The starting design is a 72-residue helical minibinder that lies against a chromo domain-containing protein from Aphanomyces astaci. The target sequence may represent just one domain of that protein.

Target sequence: MLKVKSIAGHKLVPDVKDFMLEVLWEGFEDIESSWEPLQKLMHECPAVVKNYVEGAKTASEGDALRKAMKRARAKN

Starting design: SLILALREARRRAFELADQPSVSKEDLEYMKRKAKELREEVKKVNHPVAKRSIENLEWLVKILENRYKRQQQ

Co-folded model of the target and the binder:
């Protein structure tokens, strides 16, 4: 089973109104990252997503990230 | 390498998704690339490669849906 090490970045995908988060996997190199929808990660590992979003609150997209996280949490 | 090829295809798909519209030529390129890489991923038992091709296929579907909407 793959274990999430950390979130390395985010990118907005307007067509689906969700963020993609860059995931670094425990035990793999950084170049082996994958991009996962924020909604999916909130279902699978909400604490890791919350930590990333809270650390990004001063970033240009910080408010949008928090809103996306809250929407995904409400659906769970 | 397969991982680097998956990363480059994903980079291109995100680049296209950042544009307001997608051309038929770019969509067909991405569809072809995703099919080729899926075949390569099938040949290996690498869990990250499997997730990476799933990511790419999802992005290509987004681009395809956008293209279809552009034609309406």
């Amino acid at each position: 089973m793959l274990k999430v090490k950390s979130i390395a970045g985010h990118k907005l995908v307007p067509d689906v109104k969700d963020f993609m988060l860059e995931v670094l996997w425990e035990g793999f190199e950084d170049i082996e990252s994958s991009w996962e929808p924020l909604q999916k990660l909130m279902h699978e590992c909400p604490a890791v997503v919350k930590n990333y979003v809270e650390g990004a609150k001063t970033a240009s997209e910080g408010d949008a990230l928090r809103k996306a996280m809250k929407r995904a949490r409400a659906k769970n | 390498s397969l991982i680097l090829a998956l990363r480059e295809a994903r980079r291109r798909a995100f680049e296209l998704a950042d544009q307001p519209s997608v051309s038929k030529e770019d969509l067909e390129y991405m569809k072809r690339k995703a099919k080729e890489l899926r075949e390569e991923v099938k040949k290996v038992n690498h869990p990250v490669a499997k997730r990476s091709i799933e990511n790419l296929e999802w992005l290509v579907k987004i681009l395809e849906n956008r293209y279809k909407r552009q034609q309406q």

All structures and binding effects described here are computed predictions rather than measurements.

The binder presents helices 1 and 3 to the target. On helix 1, Ile3, Leu4, Arg7 and Arg10 meet the target loop from Ile31 to Ser33, while Phe14 rests against target Lys11, Met20 and Trp35. Binder His46, in a loop, and Pro47, Val48 and Arg51, early in helix 3, cover a patch formed by target Leu2, Trp25, Phe28 and Glu32. Farther along, binder Asn55 meets target Trp35, binder Trp58 and Ile62 flank target Val16, and binder Arg66 and Arg69 pair with target Asp15.

## Trial 1: F14Q

F14Q, on helix 1, is predicted to destabilize the complex severely. The phenylalanine ring lies against target Lys11, Met20 and Trp35, whereas the glutamine variant cannot be placed reliably on the target. A polar amide is probably a poor replacement on this largely nonpolar surface.

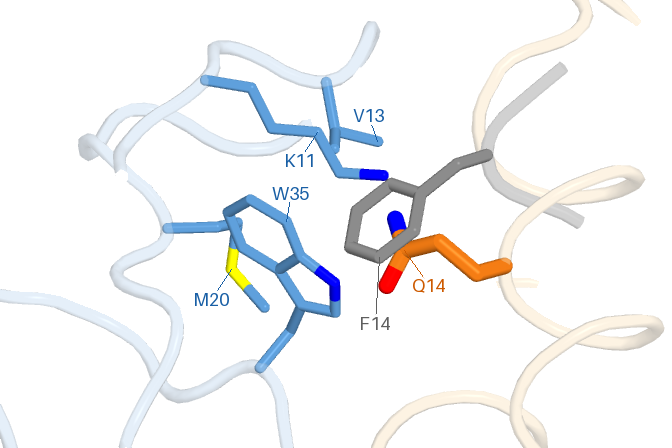
Binder substitution F14Q, with the old side chain in gray, the new one in orange, and target Lys11, Val13, Met20 and Trp35 in blue. Each close-up shows one of several predicted models, with close polar atoms joined by dashes; only those that persist from model to model count as bonds in the text.

## Trial 2: V48I

With V48I, computed binding stays about the same. Isoleucine touches target Leu2, Trp25, Phe28 and Glu32 just as valine does, suggesting that either beta-branched side chain fits here. The starting design remains the current lead.

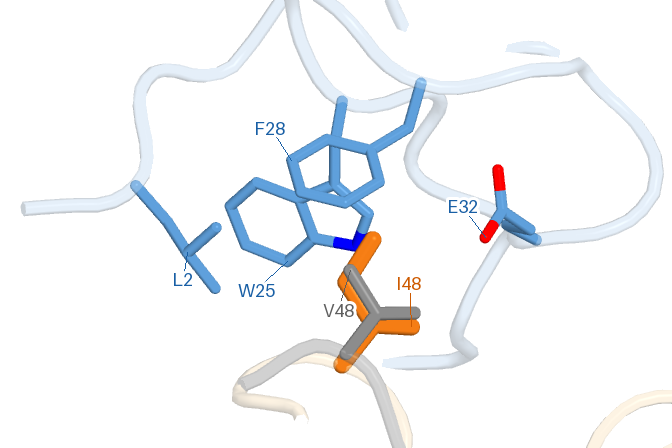
V48I beside target Leu2, Trp25, Phe28 and Glu32.

## Trial 3: F14E

F14E is expected to hurt binding greatly and is dropped. As with glutamine, no dependable bound arrangement emerges. Both results point to a need for the ring against target Met20 and Trp35, and a negative charge that might pair with target Lys11 appears to be no substitute.

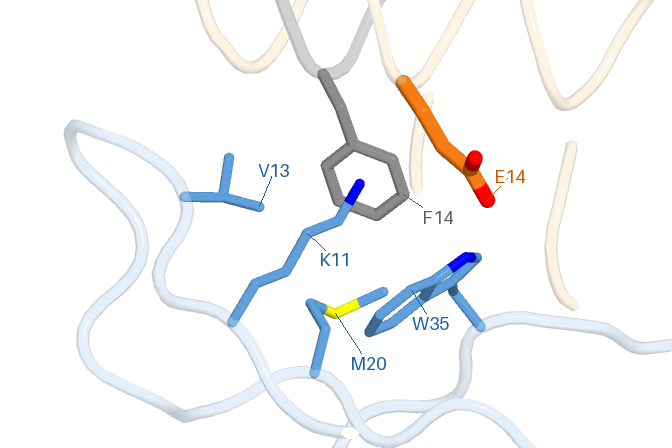
F14E among target Lys11, Val13, Met20 and Trp35.

## Trial 4: P47A

The modelled interaction is essentially unchanged by P47A, at the start of helix 3. Alanine keeps proline's contact with target Leu2, so the proline ring seems dispensable. The current lead retains Pro47.

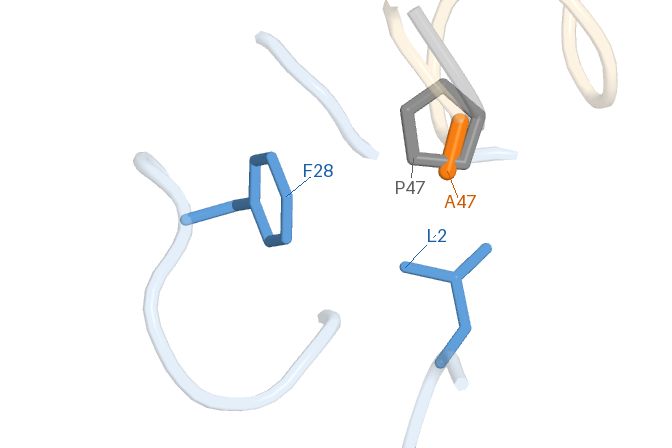
P47A next to target Leu2 and Phe28.

## Trial 5: R7N and V48L

Together, R7N and V48L are predicted to diminish binding, and neither is kept. Binder Arg7 hydrogen-bonds to target Ser33 and the Ile31 backbone, while binder Val48 sits against target Trp25 and Phe28. The variant's placement is uncertain. Asparagine may be too short, or leucine may branch awkwardly, but their effects cannot be separated.

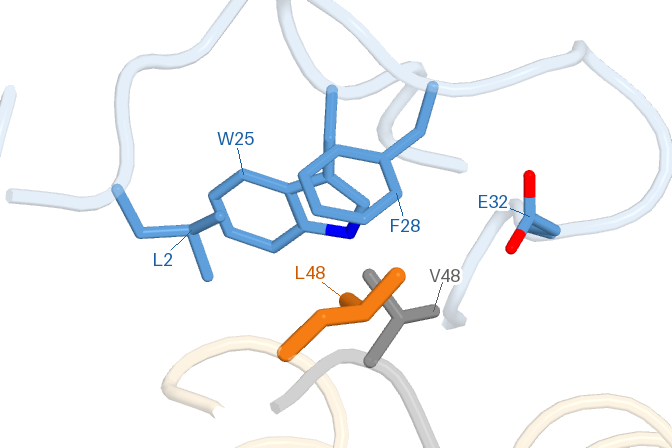
V48L with target Leu2, Trp25, Phe28 and Glu32.

## Trial 6: R66E

Computed binding goes down with R66E, late in helix 3. A salt bridge to target Asp15 gives way to neighboring negative charges, and binder Ile62 loses touch with that aspartate. Repulsion is the likely cost, despite a new hydrogen bond from binder Asn55 to target Glu36. The arginine stays.

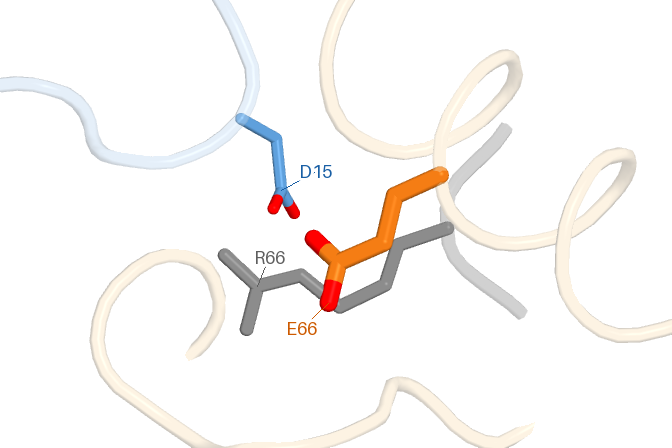
R66E opposite target Asp15.

## Trial 7: N55T

N55T, in the middle of helix 3, is predicted to stabilize the complex. Like asparagine, threonine rests on target Trp35 and hydrogen-bonds to its backbone. The gains lie elsewhere: binder Pro47 reaches target Phe28, binder Glu54 pairs with target Lys40, and binder Trp58 meets target Val13. The compact threonine may let the helix settle more closely. N55T enters the current lead.

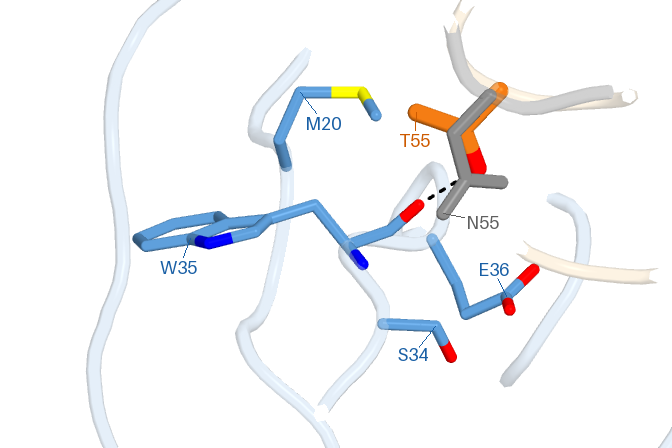
N55T near target Met20, Ser34, Trp35 and Glu36.

## Trial 8: I62F

The modelled interaction gets weaker with I62F. The ring adds target Val13 to isoleucine's contacts with target Asp15 and Val16. However, binder His46 loses its hydrogen bond to target Glu32, and binder Pro47 leaves target Phe28. Extra bulk here may shift the far end of the helix. Isoleucine is retained.

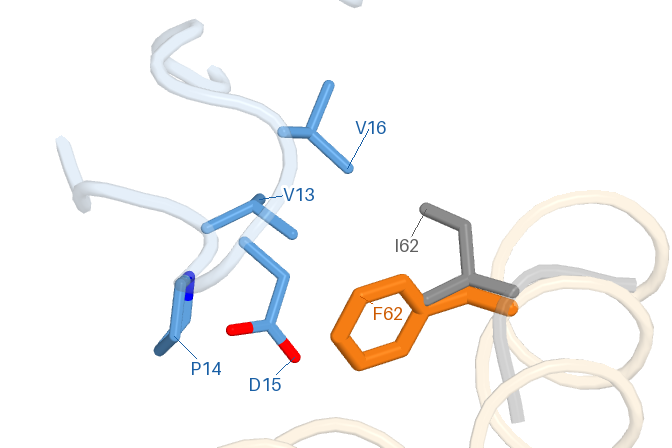
I62F alongside target Val13, Pro14, Asp15 and Val16.

## Trial 9: T55R

T55R is expected to hurt binding. Arginine makes a salt bridge to target Glu36 but gives up threonine's hydrogen bond to the target Trp35 backbone. Binder Glu54 and Trp58 also part from target Lys40 and Val13, respectively. The new charge pair apparently cannot replace the fit of threonine, which stays.

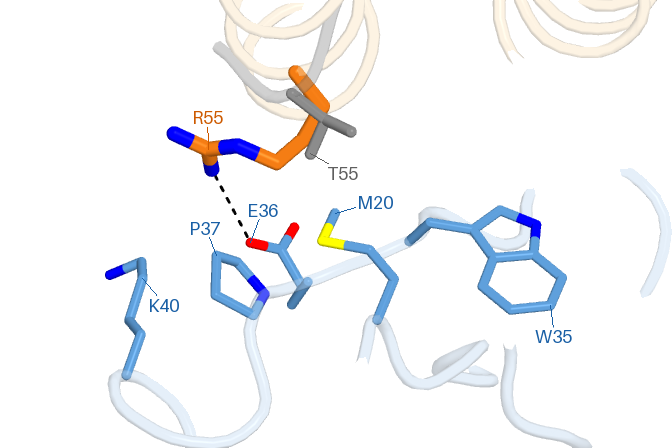
T55R with target Met20, Trp35, Glu36, Pro37 and Lys40.

## Trial 10: P47L and R69A

Combining P47L with R69A leaves computed binding about level. Leucine keeps the contact with target Leu2 but not Phe28, and alanine removes a salt bridge to target Asp15. Unless the effects cancel, binder Arg69 seems to matter less than Arg66. Neither substitution is adopted.

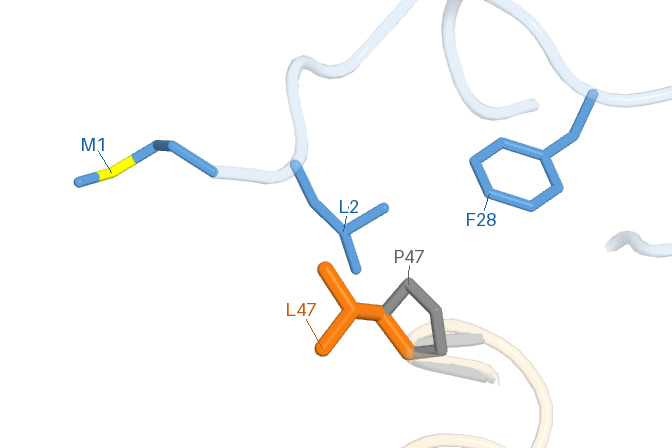
P47L beside target Met1, Leu2 and Phe28.

## Trial 11: R7M and H46Q

The pair R7M and H46Q is predicted to destabilize the complex and is set aside. Methionine still touches target Ile31 but lacks arginine's hydrogen bonds to that loop. Glutamine keeps neither histidine's contact with target Phe28 nor its hydrogen bond to target Glu32. Either loss could account for the result.

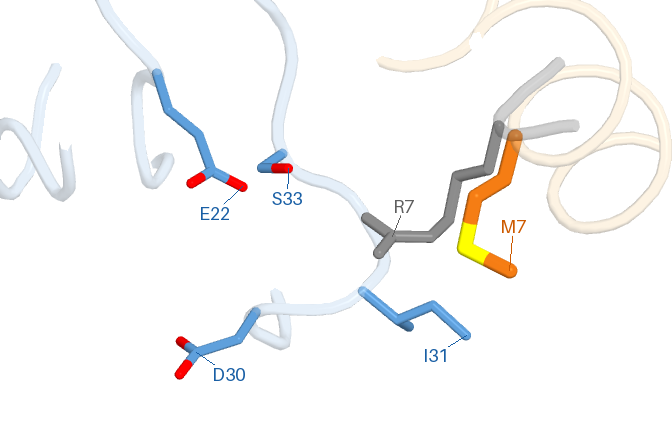
R7M near target Glu22, Asp30, Ile31 and Ser33.

## Trial 12: V48I and R51K

Computed binding goes up sharply with V48I and R51K, and both join the current lead. Binder Ile48 touches target Trp25, Phe28 and Glu32, though no longer Leu2. Binder Lys51 stays against target Leu2 and Trp25 and near Lys40, but lacks arginine's salt bridges to target Glu36 and Glu44.

Contacts are also lost elsewhere, so they do not explain the gain. V48I alone is neutral in the starting design, which hints that the lysine, or the combination, is responsible.

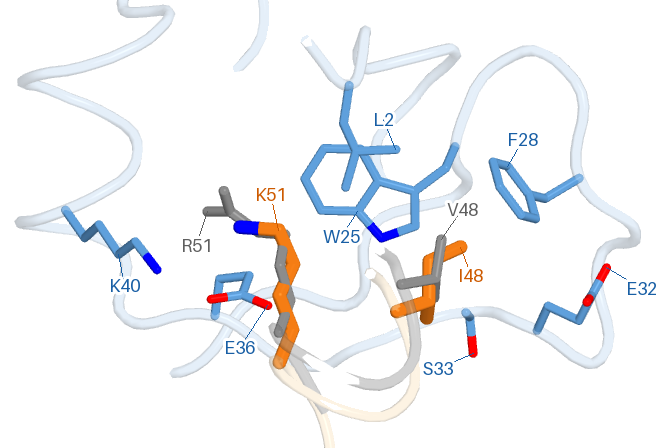
R51K and V48I amid target Leu2, Trp25, Phe28, Glu32, Glu36 and Lys40.

## Trial 13: K51R and R66D

K51R with R66D is predicted to diminish binding substantially. Binder Arg51 regains its salt bridges to target Glu36 and Glu44, while binder Asp66 puts a like charge beside target Asp15. Binder His46 also loses target Phe28 and Glu32. Repulsion would echo R66E, but undoing the lysine may contribute too. The current lead stands.

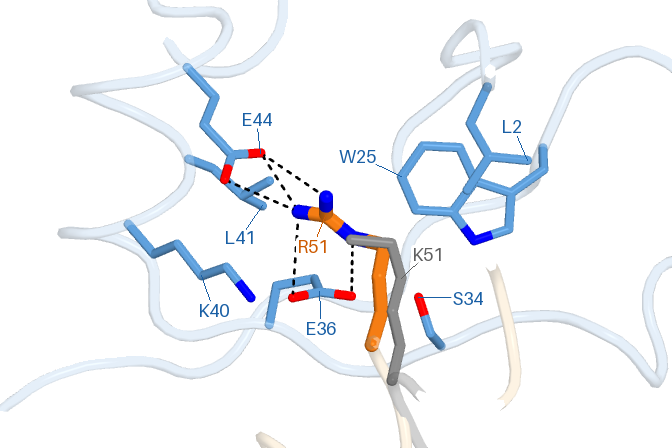
K51R facing target Leu2, Trp25, Glu36, Lys40 and Glu44.

## Trial 14: R10F and D18P

R10F and D18P, both on helix 1, make little difference to the modelled interaction and are not kept. Phenylalanine stays against target Trp35 without arginine's hydrogen bond to the target Ser33 backbone. Proline gives up aspartate's salt bridge to target Lys11 and only grazes target Pro14. Neither polar contact appears essential.

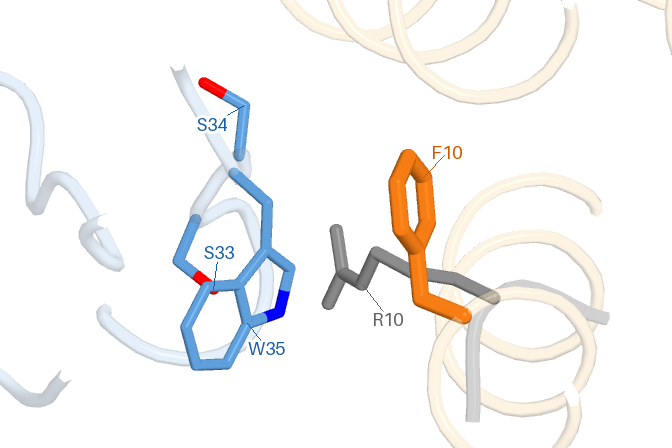
R10F by target Ser33, Ser34 and Trp35.

## Trial 15: A17F and K51F

The modelled interaction gets much weaker with A17F and K51F. Binder position 17 remains at the fringe of the interface. Binder Phe51 keeps lysine's nonpolar partners and spreads onto target Glu36, Lys40, Leu41 and Glu44, while binder Arg10 and Thr55 lose their hydrogen bonds to the target backbone. The ring may displace its neighbors, though its effect is not isolated. Both substitutions are discarded.

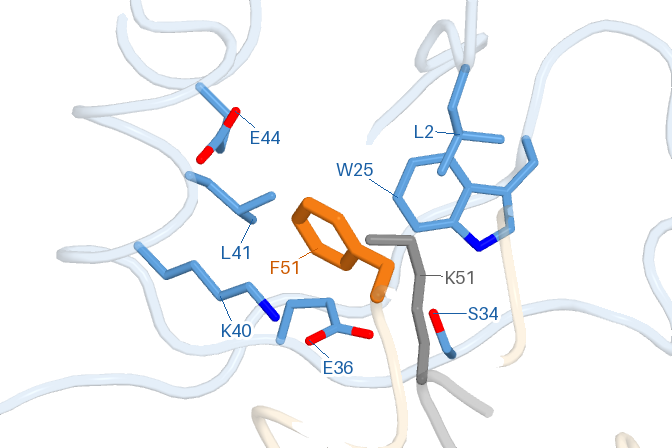
K51F among target Leu2, Trp25, Glu36, Lys40, Leu41 and Glu44.

## Trial 16: S52T and T55Y

S52T plus T55Y is expected to hurt binding considerably, leaving the current lead unchanged. Either residue at binder position 52 only brushes target Ser33 and Ser34. Tyrosine covers target Met20 and Trp35 but loses the backbone hydrogen bond, and binder Phe14 comes away from target Met20. As with T55R, a large side chain may fit poorly, although S52T could share the cost.

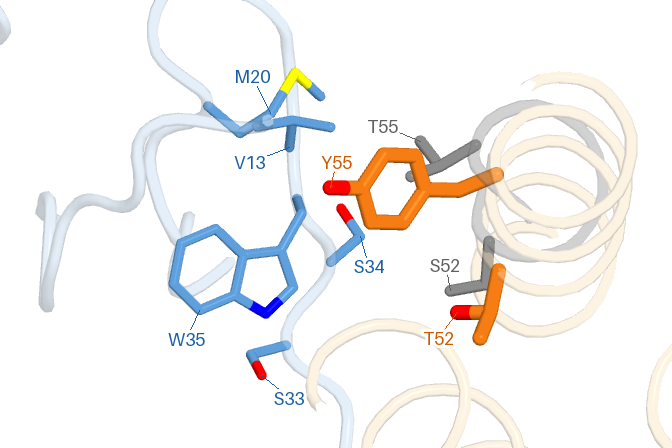
T55Y and S52T with target Val13, Met20, Ser33, Ser34 and Trp35.

## Trial 17: F14W and H46Y

With F14W and H46Y, computed binding goes down steeply. Tryptophan keeps phenylalanine's partners and adds target Val13, while tyrosine reproduces histidine's contacts. However, binder Ile3 leaves target Glu32, and binder Arg7 loses its hydrogen bond to target Ser33. The larger rings may nudge helix 1 away from that loop, but the contacts explain so large a drop poorly. Neither is carried forward.

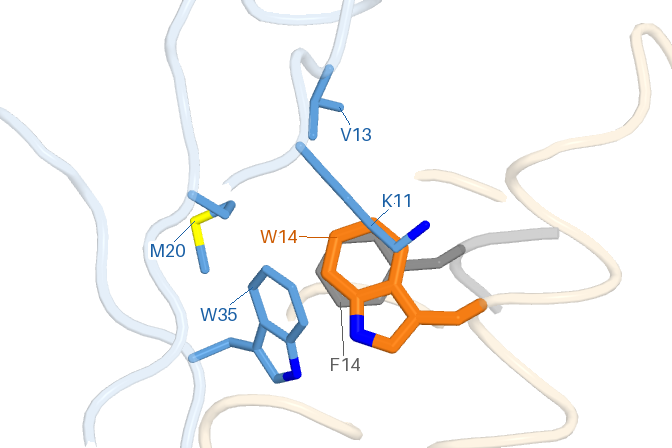
F14W against target Lys11, Val13, Met20 and Trp35.

## Trial 18: R10V and W58Y

R10V and W58Y are together predicted to boost binding, and both pass into the current lead. Valine keeps the contact with target Trp35 but not the hydrogen bond to the target Ser33 backbone. Tyrosine retains target Met20 while releasing Val13 and Val16, and binder Ile48 gains target Leu2. Smaller side chains may seat the helices better, but the contacts offer no clear explanation, and neither substitution can be credited alone.

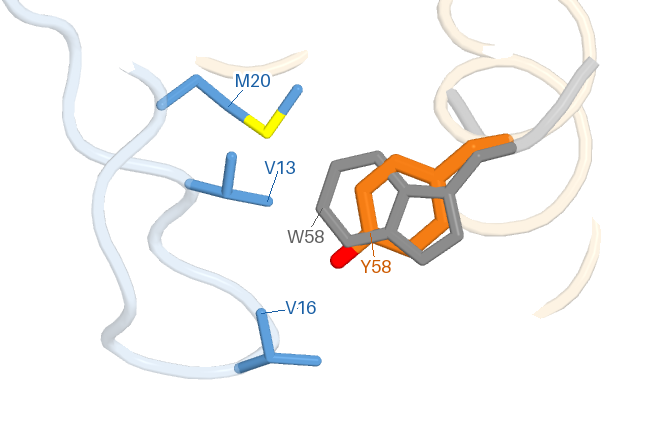
W58Y near target Val13, Val16 and Met20.

## Trial 19: V10A and I48V

Computed binding holds roughly steady with V10A and I48V. Alanine no longer reaches target Trp35, and binder Val48 keeps target Trp25 and Phe28 while losing Leu2 and Glu32. The aromatic contacts may be the ones that matter at position 48. The current lead is retained.

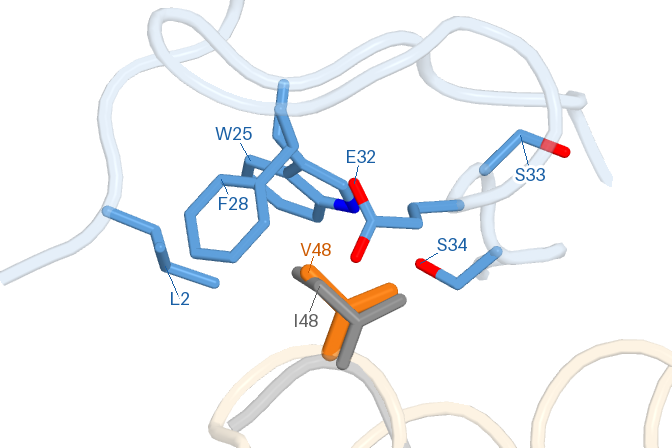
I48V beside target Leu2, Trp25, Phe28 and Glu32.

## The final design and what the target favors

The best design is that of trial 18, carrying R10V, V48I, R51K, N55T and W58Y. It is predicted to bind far better than the starting design, and its interface is modelled with confidence.

Final sequence: SLILALREAVRRAFELADQPSVSKEDLEYMKRKAKELREEVKKVNHPIAKKSIETLEYLVKILENRYKRQQQ

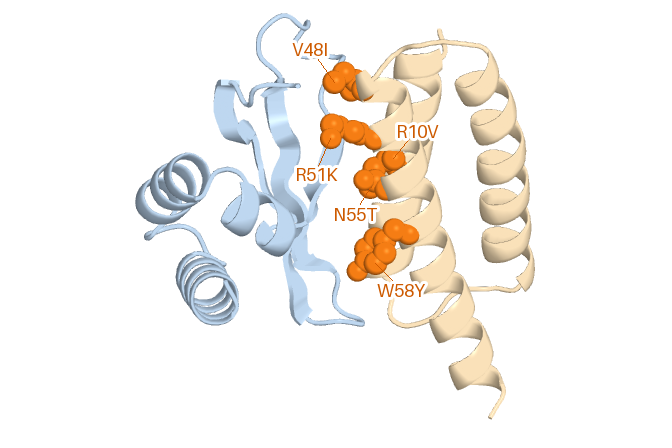
The final complex, with the target in pale blue, the binder in pale orange, and side chains that differ from the start as orange spheres.

The predictions favor a binder that covers two largely nonpolar target patches with closely fitting side chains. At target Met20 and Trp35, they favor phenylalanine at binder position 14 and a compact threonine at 55 that hydrogen-bonds to the target backbone, supported by the pairing of binder Val10 and Tyr58. At target Leu2, Trp25 and Phe28, they favor isoleucine or valine at binder position 48 together with lysine at 51, even though arginine there offers salt bridges.

Around these patches, the preferred designs keep binder Arg7 and His46 hydrogen-bonded to the target loop containing Glu32 and Ser33, and binder Ile62 and a positive Arg66 beside target Asp15. Binder positions 10, 18, 47 and 69 appear more permissive.

The predictions argue against polar residues at binder position 14, negative charge at 66, and added bulk at 55 or 62. A ring at 51 and larger rings at 14 and 46 are also suspect, although that evidence comes only from paired substitutions. Extra contacts alone are a poor guide, since larger side chains here often gain them while existing hydrogen bonds disappear and computed binding goes down.